The target is CCR4-NOT transcription complex subunit 9 from Agaricomycetes: METGSELSKTVAIFIVQKILLDETGLTYICHTYERFYAVGTVLSNMVNQLVETQAVRLLKHVVRCYLRLSDNLRYHQSYTL

The starting antibody Fv, numbered sequentially along each chain, is: VH: QVQLVESGGGVVQPGRSLRLSCAASGFSFSLYIAHWVRQAPGKGLEWVAVIFPIVNYTYYTDSVKGRFTISRDNSKNTLYLQMNTLRAEDTAVYYCARETESDKYPDVFIMDVWGKGTTVTVSS VL: DIQMTQSPSSLSASVGDRVTITCRASQSVSSYLNWYQQKPGKAPKLLIYAASNLESGVPSRFSGSGSGTDFTLTISSLQPEDFATYYCQQDISLPFTFGGGTKVEIK

Folding the sequences together gives this model.
């Protein structure tokens, strides 16, 4: 993540979002707590920079990624509880 | 059905405070970007504030920065606008509005559900 | 802040007329321009998003065009229920400013 450019952040967010919107991708990410936590951490690290630069459209995409993770976490919790 | 209902409007003197509420039904407010928009008597629409879910990002139009606070209470499914140091120019009908969830056009900020409005009158 | 200027501020037209409303931004908003309709005593209703995309349930007589700074809302054949005030709004950057409105009266 050395570049830190707007383009690099945009590409990373779209890649993460595309994976999460695919059912297989979401299942893979949420299969273990470690993968779920790692993706959440990546998203969290992006938020501060996006707020600082007022990149509100990218921030909207990050919010949608969280919402998608939240949907499967709810499903995953149903099976583990 | 999806619905927003504003409340808390009234007549107050300049310098006083008022808190507006926006109760949501038919959907979970905690999952949506939400806005306040106001309309002074006989005037056009003025965008006031936005709140993002999850990340708690907020932004305000310049005329209300430092005086108004947008917030939400997820346990009550309710959006708030705390209005401090009210001025005569804050007199308006206040609408709450919800951002669309549609993935069809993820790059737009469109308000697809609006409340009926609540009236705030600031006069001495 | 991006200033949005609508013209005309009001107009009168007959049922069946073609009506054109313009919206000009103080700087480029690309295609990030939405149109709302507001009838007296009611909340605004979304008509058009991203300059030219018709919202679901909106009659096809409404259309939007433009990009950059100059945008147009067109009603191809005005109907009695189109009596309302029309607002443009840019959503490229915060604050998401509205235009001053265009009041359409049917005569």
């Amino acid at each position: 993540m050395e570049t830190g450019s707007e383009l690099s952040k945009t590409v990373a967010i779209f890649i993460v979002q595309k994976i999460l919107l695919d059912e297989t991708g979401l299942t893979y990410i949420c299969h273990t707590y470690e993968r779920f936590y790692a993706v959440g951490t990546v998203l969290s690290n992006m938020v501060n920079q996006l707020v600082e630069t007022q990149a509100v459209r990218l921030l909207k995409h990050v919010v949608r990624c969280y919402l998608r993770l939240s949907d499967n976490l709810r499903y995953h919790q149903s099976y583990t509880l | 059905q999806v619905q927003l209902v504003e409340s808390g409007g009234g007549v107050v003197q300049p310098g006083r405070s008022l808190r507006l509420s926006c109760a949501a039904s038919g959907f979970s407010f905690s999952l949506y970007i939400a806005h306040w928009v106001r309309q002074a008597p006989g005037k056009g629409l003025e965008w006031v504030a936005v709140i993002f879910p999850i990340v708690n990002y907020t932004y305000y139009t310049d005329s209300v920065k430092g005086r108004f606070t947008i917030s939400r209470d997820n346990s009550k499914n309710t959006l708030y606008l705390q209005m401090n140091t009210l001025r005569a120019e804050d007199t308006a009908v206040y609408y709450c509005a919800r951002e669309t969830e549609s993935d069809k056009y993820p790059d737009v900020f469109i308000m697809d559900v609006w409340g009926k409005g609540t009236t705030v009158t600031v006069s001495s | 802040d991006i200033q949005m200027t609508q013209s005309p501020s009001s107009l009168s037209a007959s049922v069946g007329d073609r009506v054109t409303i313009t919206c000009r931004a103080s700087q480029s908003v690309s295609s990030y321009l939405n149109w709302y309709q507001q009838k007296p005593g009611k909340a605004p209703k979304l008509l058009i998003y991203a300059a030219s995309n018709l919202e679901s349930g909106v009659p096809s007589r409404f259309s939007g065009s433009g990009s950059g700074t100059d945008f147009t809302l067109t009603i191809s054949s005005l109907q009695p229920e189109d009596f309302a005030t029309y607002y443009c709004q840019q959503d490229i950057s915060l604050p998401f400013t509205f235009g001053g409105g265009t009041k359409v009266e049917i005569k």

Every structure and outcome here is a computed prediction, not a laboratory measurement.

The first mutant has leucine in place of heavy Tyr57, which touches target Val51, Val56 and Leu59, and arginine in place of light Tyr32, which rests against target Arg57. Is it predicted to bind less well than the starting design? Yes, so the start remains the incumbent, the best design so far. The pose shifts, the leucine trades target Val51 and Val56 for Val47, and the arginine sits near target Arg57, probably repelling it.

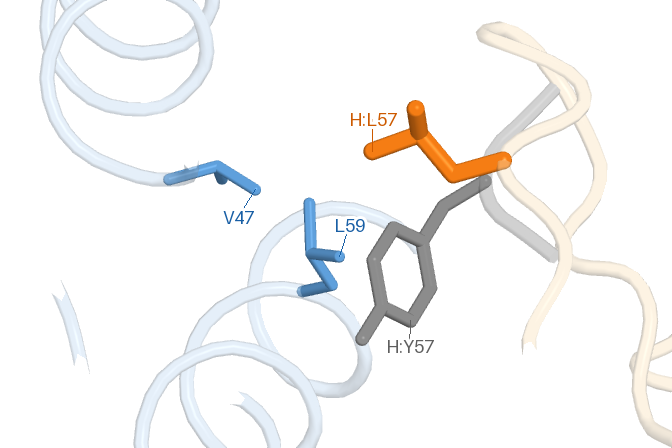
Leucine (orange) in place of heavy Tyr57 (gray, old binder overlaid on the new pose), with target Val47 and Leu59 (blue). In every panel, a dashed line is a polar contact in that particular model; the discussion ignores those that don't recur across predictions.

Heavy Ile54 contacts target Tyr66 and Leu67, while heavy Tyr59 grazes target Gln54. Is predicted binding lower or higher with phenylalanine and tryptophan in their respective places? Neither; it is essentially the same, and the incumbent stays. The phenylalanine adds target Val63 and the tryptophan settles against Gln54, without evident benefit.

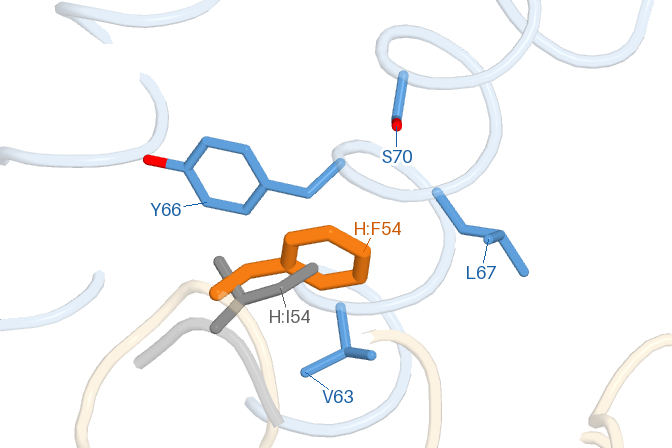
Phenylalanine in place of heavy Ile54, with target Val63, Tyr66 and Leu67.

Heavy Asp103 and light Asp91 form salt bridges with target Arg64 and Arg57, respectively. In what direction, if any, would glycine in place of the former and glutamate in place of the latter move predicted binding? It stays put, and neither is kept. Glutamate preserves its bridge, while the one glycine loses seems dispensable.

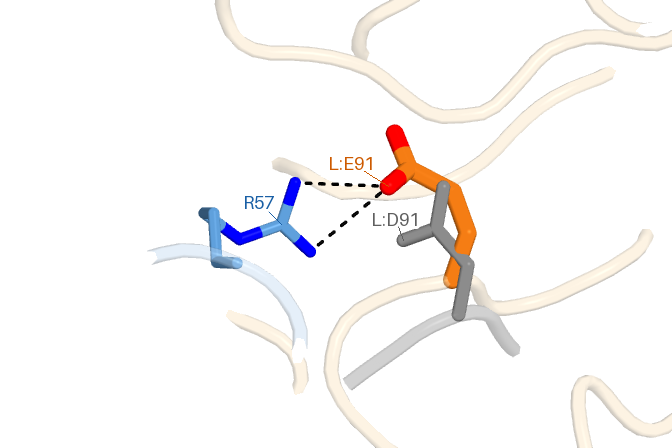
Glutamate in place of light Asp91, with target Arg57.

Heavy Val108 makes a backbone hydrogen bond with target Lys60, and light Tyr32 leans on target Arg57. With isoleucine and leucine in their respective places, is the mutant expected to bind less well? No, just as well; the incumbent stands. The hydrogen bond survives and the leucine only brushes Arg57, suggesting the tyrosine ring is not essential.

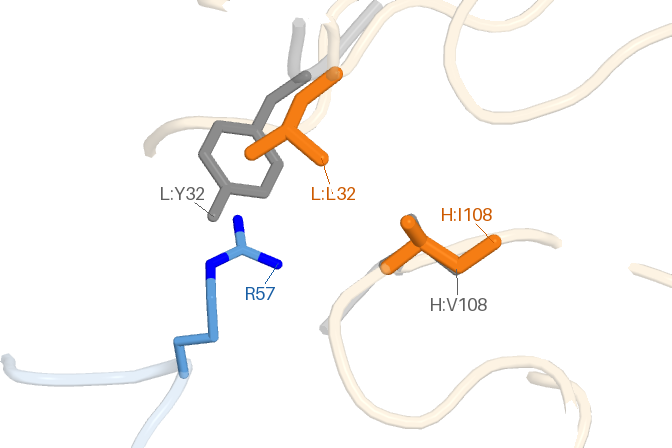
Isoleucine in place of heavy Val108 and leucine in place of light Tyr32, with target Arg57.

Take isoleucine in place of heavy Val55 (touching target Val47, Leu59 and Val63), alanine in place of heavy Thr100 (no lasting contact) and glutamate in place of heavy Asp103 (bridging to target Arg64). Is modelled binding lower or higher? About the same, so none is adopted. The isoleucine exchanges target Leu59 for Tyr66, and the salt bridge persists.

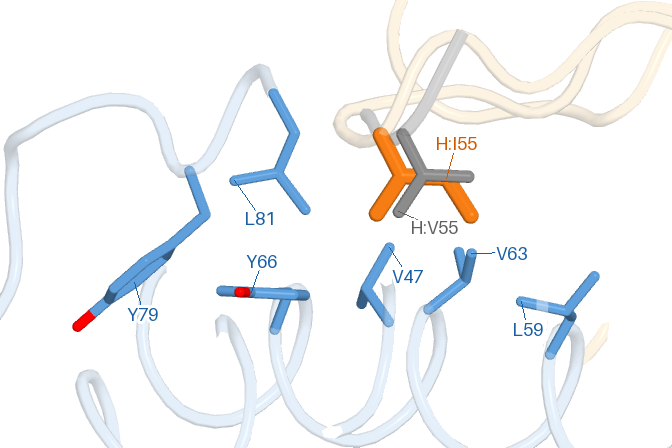
Isoleucine in place of heavy Val55, with target Val47, Leu59, Val63 and Tyr66.

Heavy Leu31 touches target Leu67, and heavy Phe109 lies against target Val56, Arg57 and Lys60. Which way, if any, would valine and tryptophan in their respective places move predicted binding? Downward, so both are dropped. Valine keeps its contact, but tryptophan loses Arg57. The larger ring may fit poorly, though either mutation could be responsible.

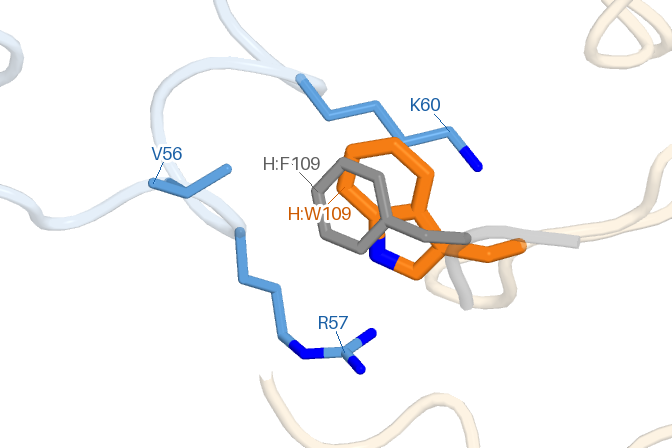
Tryptophan in place of heavy Phe109, with target Val56, Arg57 and Lys60.

Now arginine stands in place of heavy Leu31, beside target Leu67, and proline in place of heavy Glu101, which has no stable target partner. Is this mutant predicted to bind less well? No, better, and it becomes the incumbent. Arginine keeps the Leu67 contact and adds a salt bridge to target Asp71. That plausibly explains the gain, although proline, without a steady contact itself, might stiffen its loop.

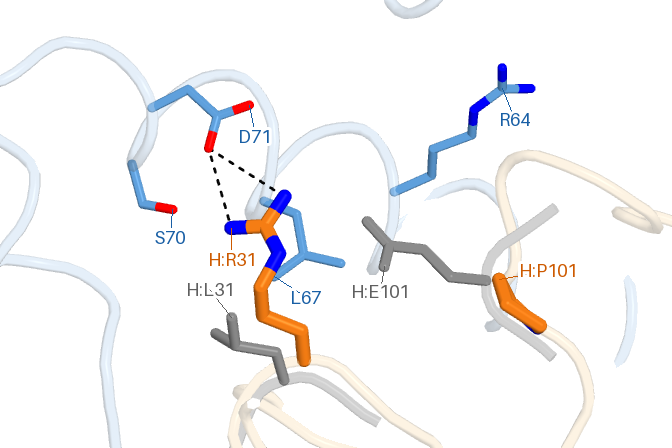
Arginine and proline in place of heavy Leu31 and Glu101, with target Arg64, Leu67 and Asp71.

Heavy Val55 now touches target Val47, Leu59, Val63 and Tyr66, heavy Asp103 pairs with target Arg64, and light Phe96 skims target Val56. Is computed binding lower or higher with isoleucine, glutamate and tyrosine in their respective places? Higher, and all three are carried forward. Isoleucine keeps valine's contacts, glutamate loses the bridge as its loop's contacts rearrange, and tyrosine hydrogen-bonds to target Lys60. Both heavy mutations appeared in an earlier neutral mutant, which points toward the new hydroxyl without isolating it.

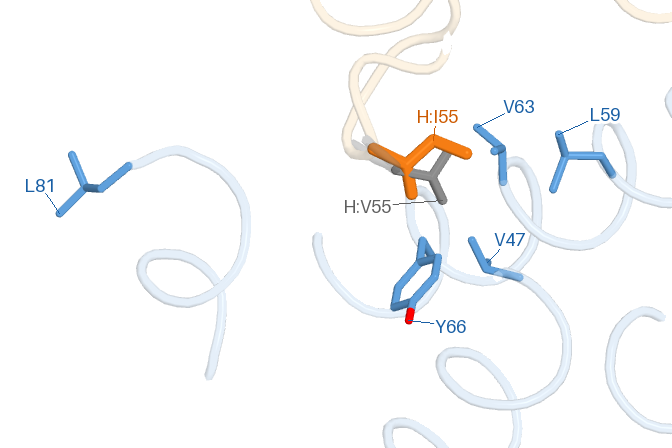
Isoleucine in place of heavy Val55, with target Val47, Leu59, Val63 and Tyr66.

Consider valine in place of heavy Ile54 (against target Tyr66 and Leu67), leucine in place of heavy Pro106 (backbone hydrogen bond with target Arg64) and alanine in place of heavy Val108 (now without lasting contact). In what direction, if any, does predicted binding move? Upward, giving a new incumbent. Valine and leucine retain those contacts, and alanine grazes target Arg57 and Arg64. Neighbouring heavy Asp107 gains a salt bridge to target Arg57, so the loop may sit more favorably.

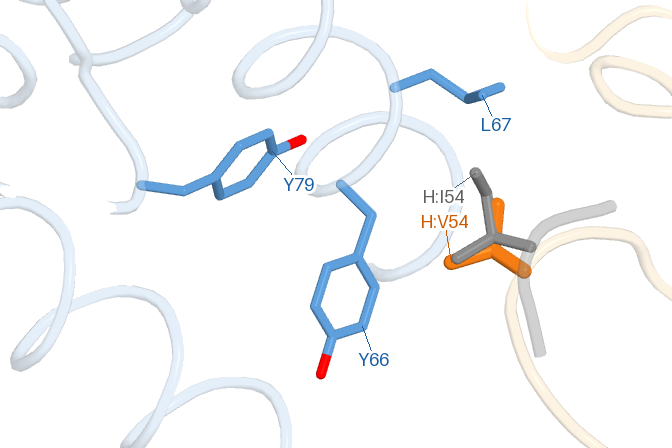
Valine in place of heavy Ile54, with target Tyr66, Leu67 and Tyr79.

Heavy Glu99 forms a salt bridge with target Lys60, and heavy Phe109 now nestles against target Lys60, His61 and Arg64. With arginine and glycine in their respective places, is the mutant expected to bind less well? Yes, far less well, and it is discarded. No reliable pose emerges, so contacts cannot explain this; charge repulsion and the missing ring are both plausible causes.

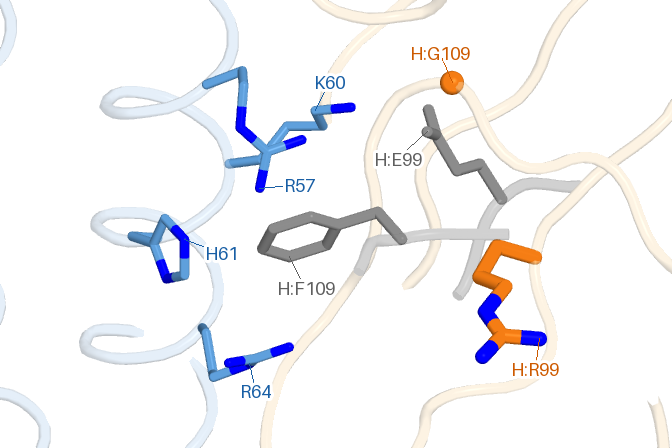
Arginine and glycine in place of heavy Glu99 and Phe109, overlaid on the earlier pose, with target Lys60, His61 and Arg64.

Proline returns in place of heavy Leu106 (backbone-bonded to target Arg64), with leucine in place of heavy Phe109 (against target Lys60, His61 and Arg64) and glutamate in place of light Tyr32 (against target Arg57). Is predicted binding lower or higher? Much lower; the incumbent stays. Proline keeps the backbone bond, but leucine holds only Lys60, glutamate hardly reaches Arg57, and heavy Asp107 loses its bonds to the target. The phenylalanine may help brace this loop.

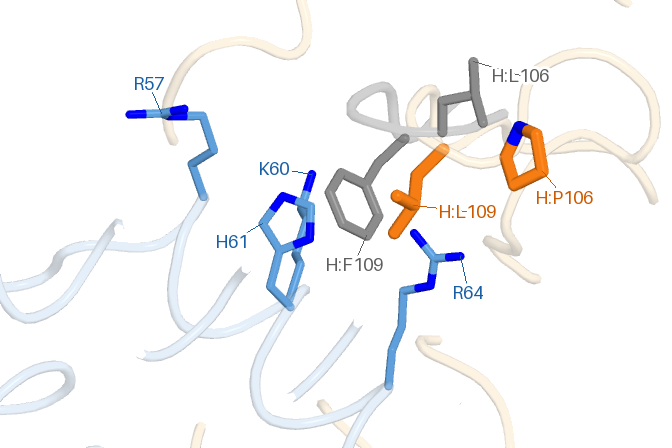
Proline and leucine in place of heavy Leu106 and Phe109, with target Arg57, Lys60, His61 and Arg64.

Heavy Arg31 engages target Leu67, Ser70 and Asp71; heavy Ile55 touches target Val47, Val63 and Tyr66; heavy Tyr57 meets target Val51 and Leu59. Which way, if any, would leucine, valine and phenylalanine in their respective places move modelled binding? Downward, so none is kept. Phenylalanine adds target Val56, but leucine forfeits the Ser70 hydrogen bond and Asp71 bridge, and valine reaches only Val47. Those losses probably dominate.

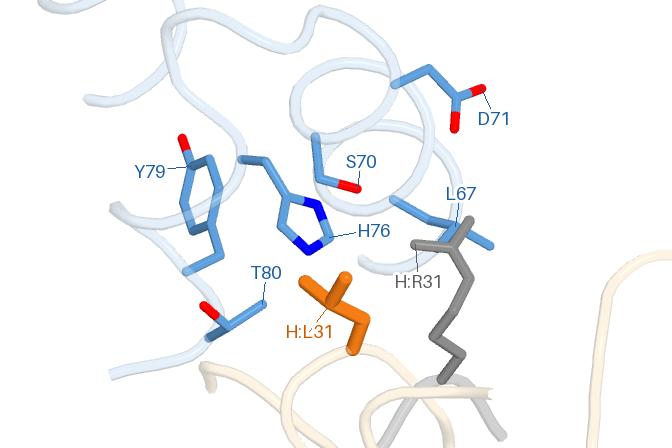
Leucine in place of heavy Arg31, with target Leu67, Ser70, Asp71 and Tyr79.

Try alanine in place of heavy Glu99 (paired with target Lys60), asparagine in place of heavy Phe109 (against target Lys60, His61 and Arg64) and glutamate in place of light Asp91 (now just brushing target Arg57 and Lys60). Is this mutant predicted to bind less well? Yes, by a wide margin, and it is set aside. Alanine and glutamate make no lasting contact, and asparagine merely grazes Lys60. Losing both the bridge and the packing around that lysine is the likely cost.

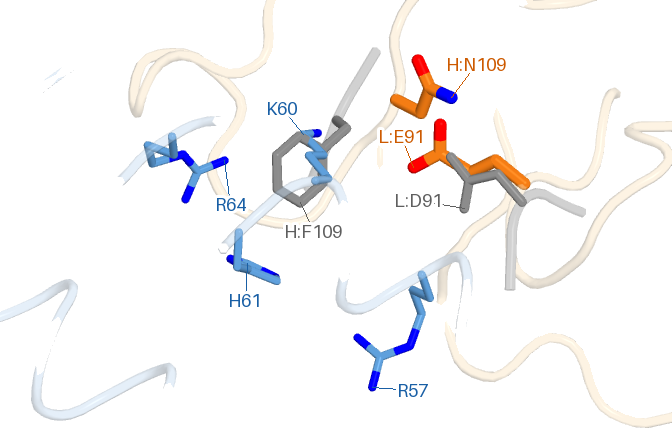
Asparagine in place of heavy Phe109 and glutamate in place of light Asp91, with target Arg57, Lys60, His61 and Arg64.

Heavy Arg31 holds target Leu67, Ser70 and Asp71, while heavy Ile33 touches target Lys60. Is computed binding lower or higher with serine and tyrosine in their respective places? Lower; the incumbent remains. Tyrosine hydrogen-bonds to the Lys60 backbone and reaches target Val63, but serine only skims Leu67. Heavy Phe52 also loses target Val56 and Val63, so the additions apparently fail to compensate.

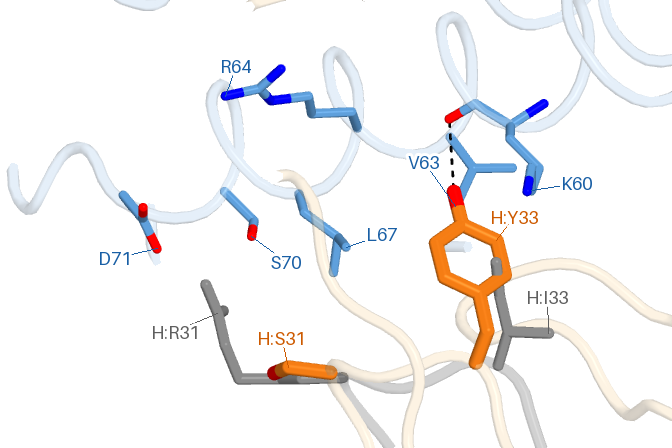
Serine and tyrosine in place of heavy Arg31 and Ile33, with target Lys60, Val63, Leu67 and Asp71.

Suppose lysine goes in place of that same heavy Arg31, and phenylalanine in place of heavy Ile55, which touches target Val47, Val63 and Tyr66. In what direction, if any, does predicted binding move? Downward, and both are rejected. Lysine touches target Leu67 and Ser70 but misses Asp71, while phenylalanine trades target Tyr66 for Leu59. Positive charge alone seems insufficient to secure the bridge.

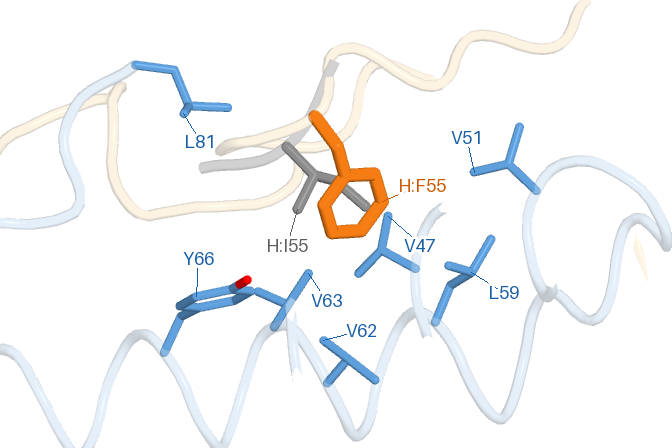
Phenylalanine in place of heavy Ile55, with target Val47, Leu59, Val63 and Tyr66.

Heavy Glu99 and light Tyr96 both bond with target Lys60, and heavy Leu106 makes a backbone hydrogen bond with target Arg64. With leucine, glycine and histidine in their respective places, is the mutant expected to bind less well? Yes, far less well, leaving the incumbent unchanged. Leucine merely rests against Lys60, glycine loses contact, and histidine meets target Phe14 instead of Arg64. Depriving the lysine of these polar side chains probably contributes.

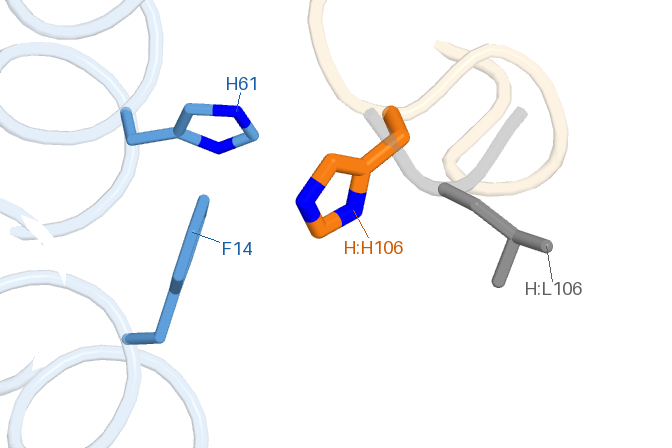
Histidine in place of heavy Leu106 (old binder overlaid on the new pose), with target Phe14 and His61.

The best design overall, predicted to bind far better than the start, is the ninth mutant: VH: QVQLVESGGGVVQPGRSLRLSCAASGFSFSRYIAHWVRQAPGKGLEWVAVIFPVINYTYYTDSVKGRFTISRDNSKNTLYLQMNTLRAEDTAVYYCARETPSEKYLDAFIMDVWGKGTTVTVSS VL: DIQMTQSPSSLSASVGDRVTITCRASQSVSSYLNWYQQKPGKAPKLLIYAASNLESGVPSRFSGSGSGTDFTLTISSLQPEDFATYYCQQDISLPYTFGGGTKVEIK

It carries heavy Arg31, Val54, Ile55, Pro101, Glu103, Leu106 and Ala108, plus light Tyr96, and its interface is modelled with confidence.

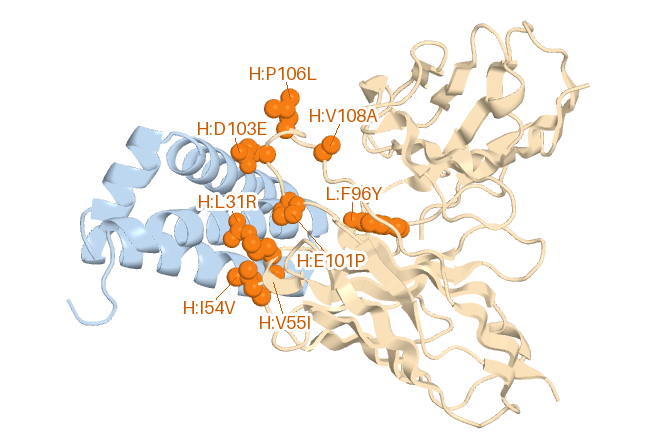
The final complex, with the target pale blue, the binder pale orange and the mutated side chains as orange spheres.

The predictions favor a binder that surrounds target Lys60 with an acid at heavy 99, a phenylalanine at heavy 109 and a tyrosine hydroxyl at light 96. They also favor arginine at heavy 31, reaching target Ser70 and Asp71, and aspartate at heavy 107, engaging target Arg57 and His61. The target's hydrophobic helical surface, including Val47, Leu59, Val63 and Tyr66, suits aromatic rings at heavy 52 and 57 and branched aliphatic side chains at heavy 54 and 55. Target Arg64 is held through backbone hydrogen bonds and packing, and a salt bridge from heavy 103 appears optional.

Because the mutations come in groups, individual blame is uncertain. Still, the predictions argue against removing the acid at heavy 99, changing the ring at heavy 109, giving up arginine at heavy 31, or placing a positive charge beside target Arg57.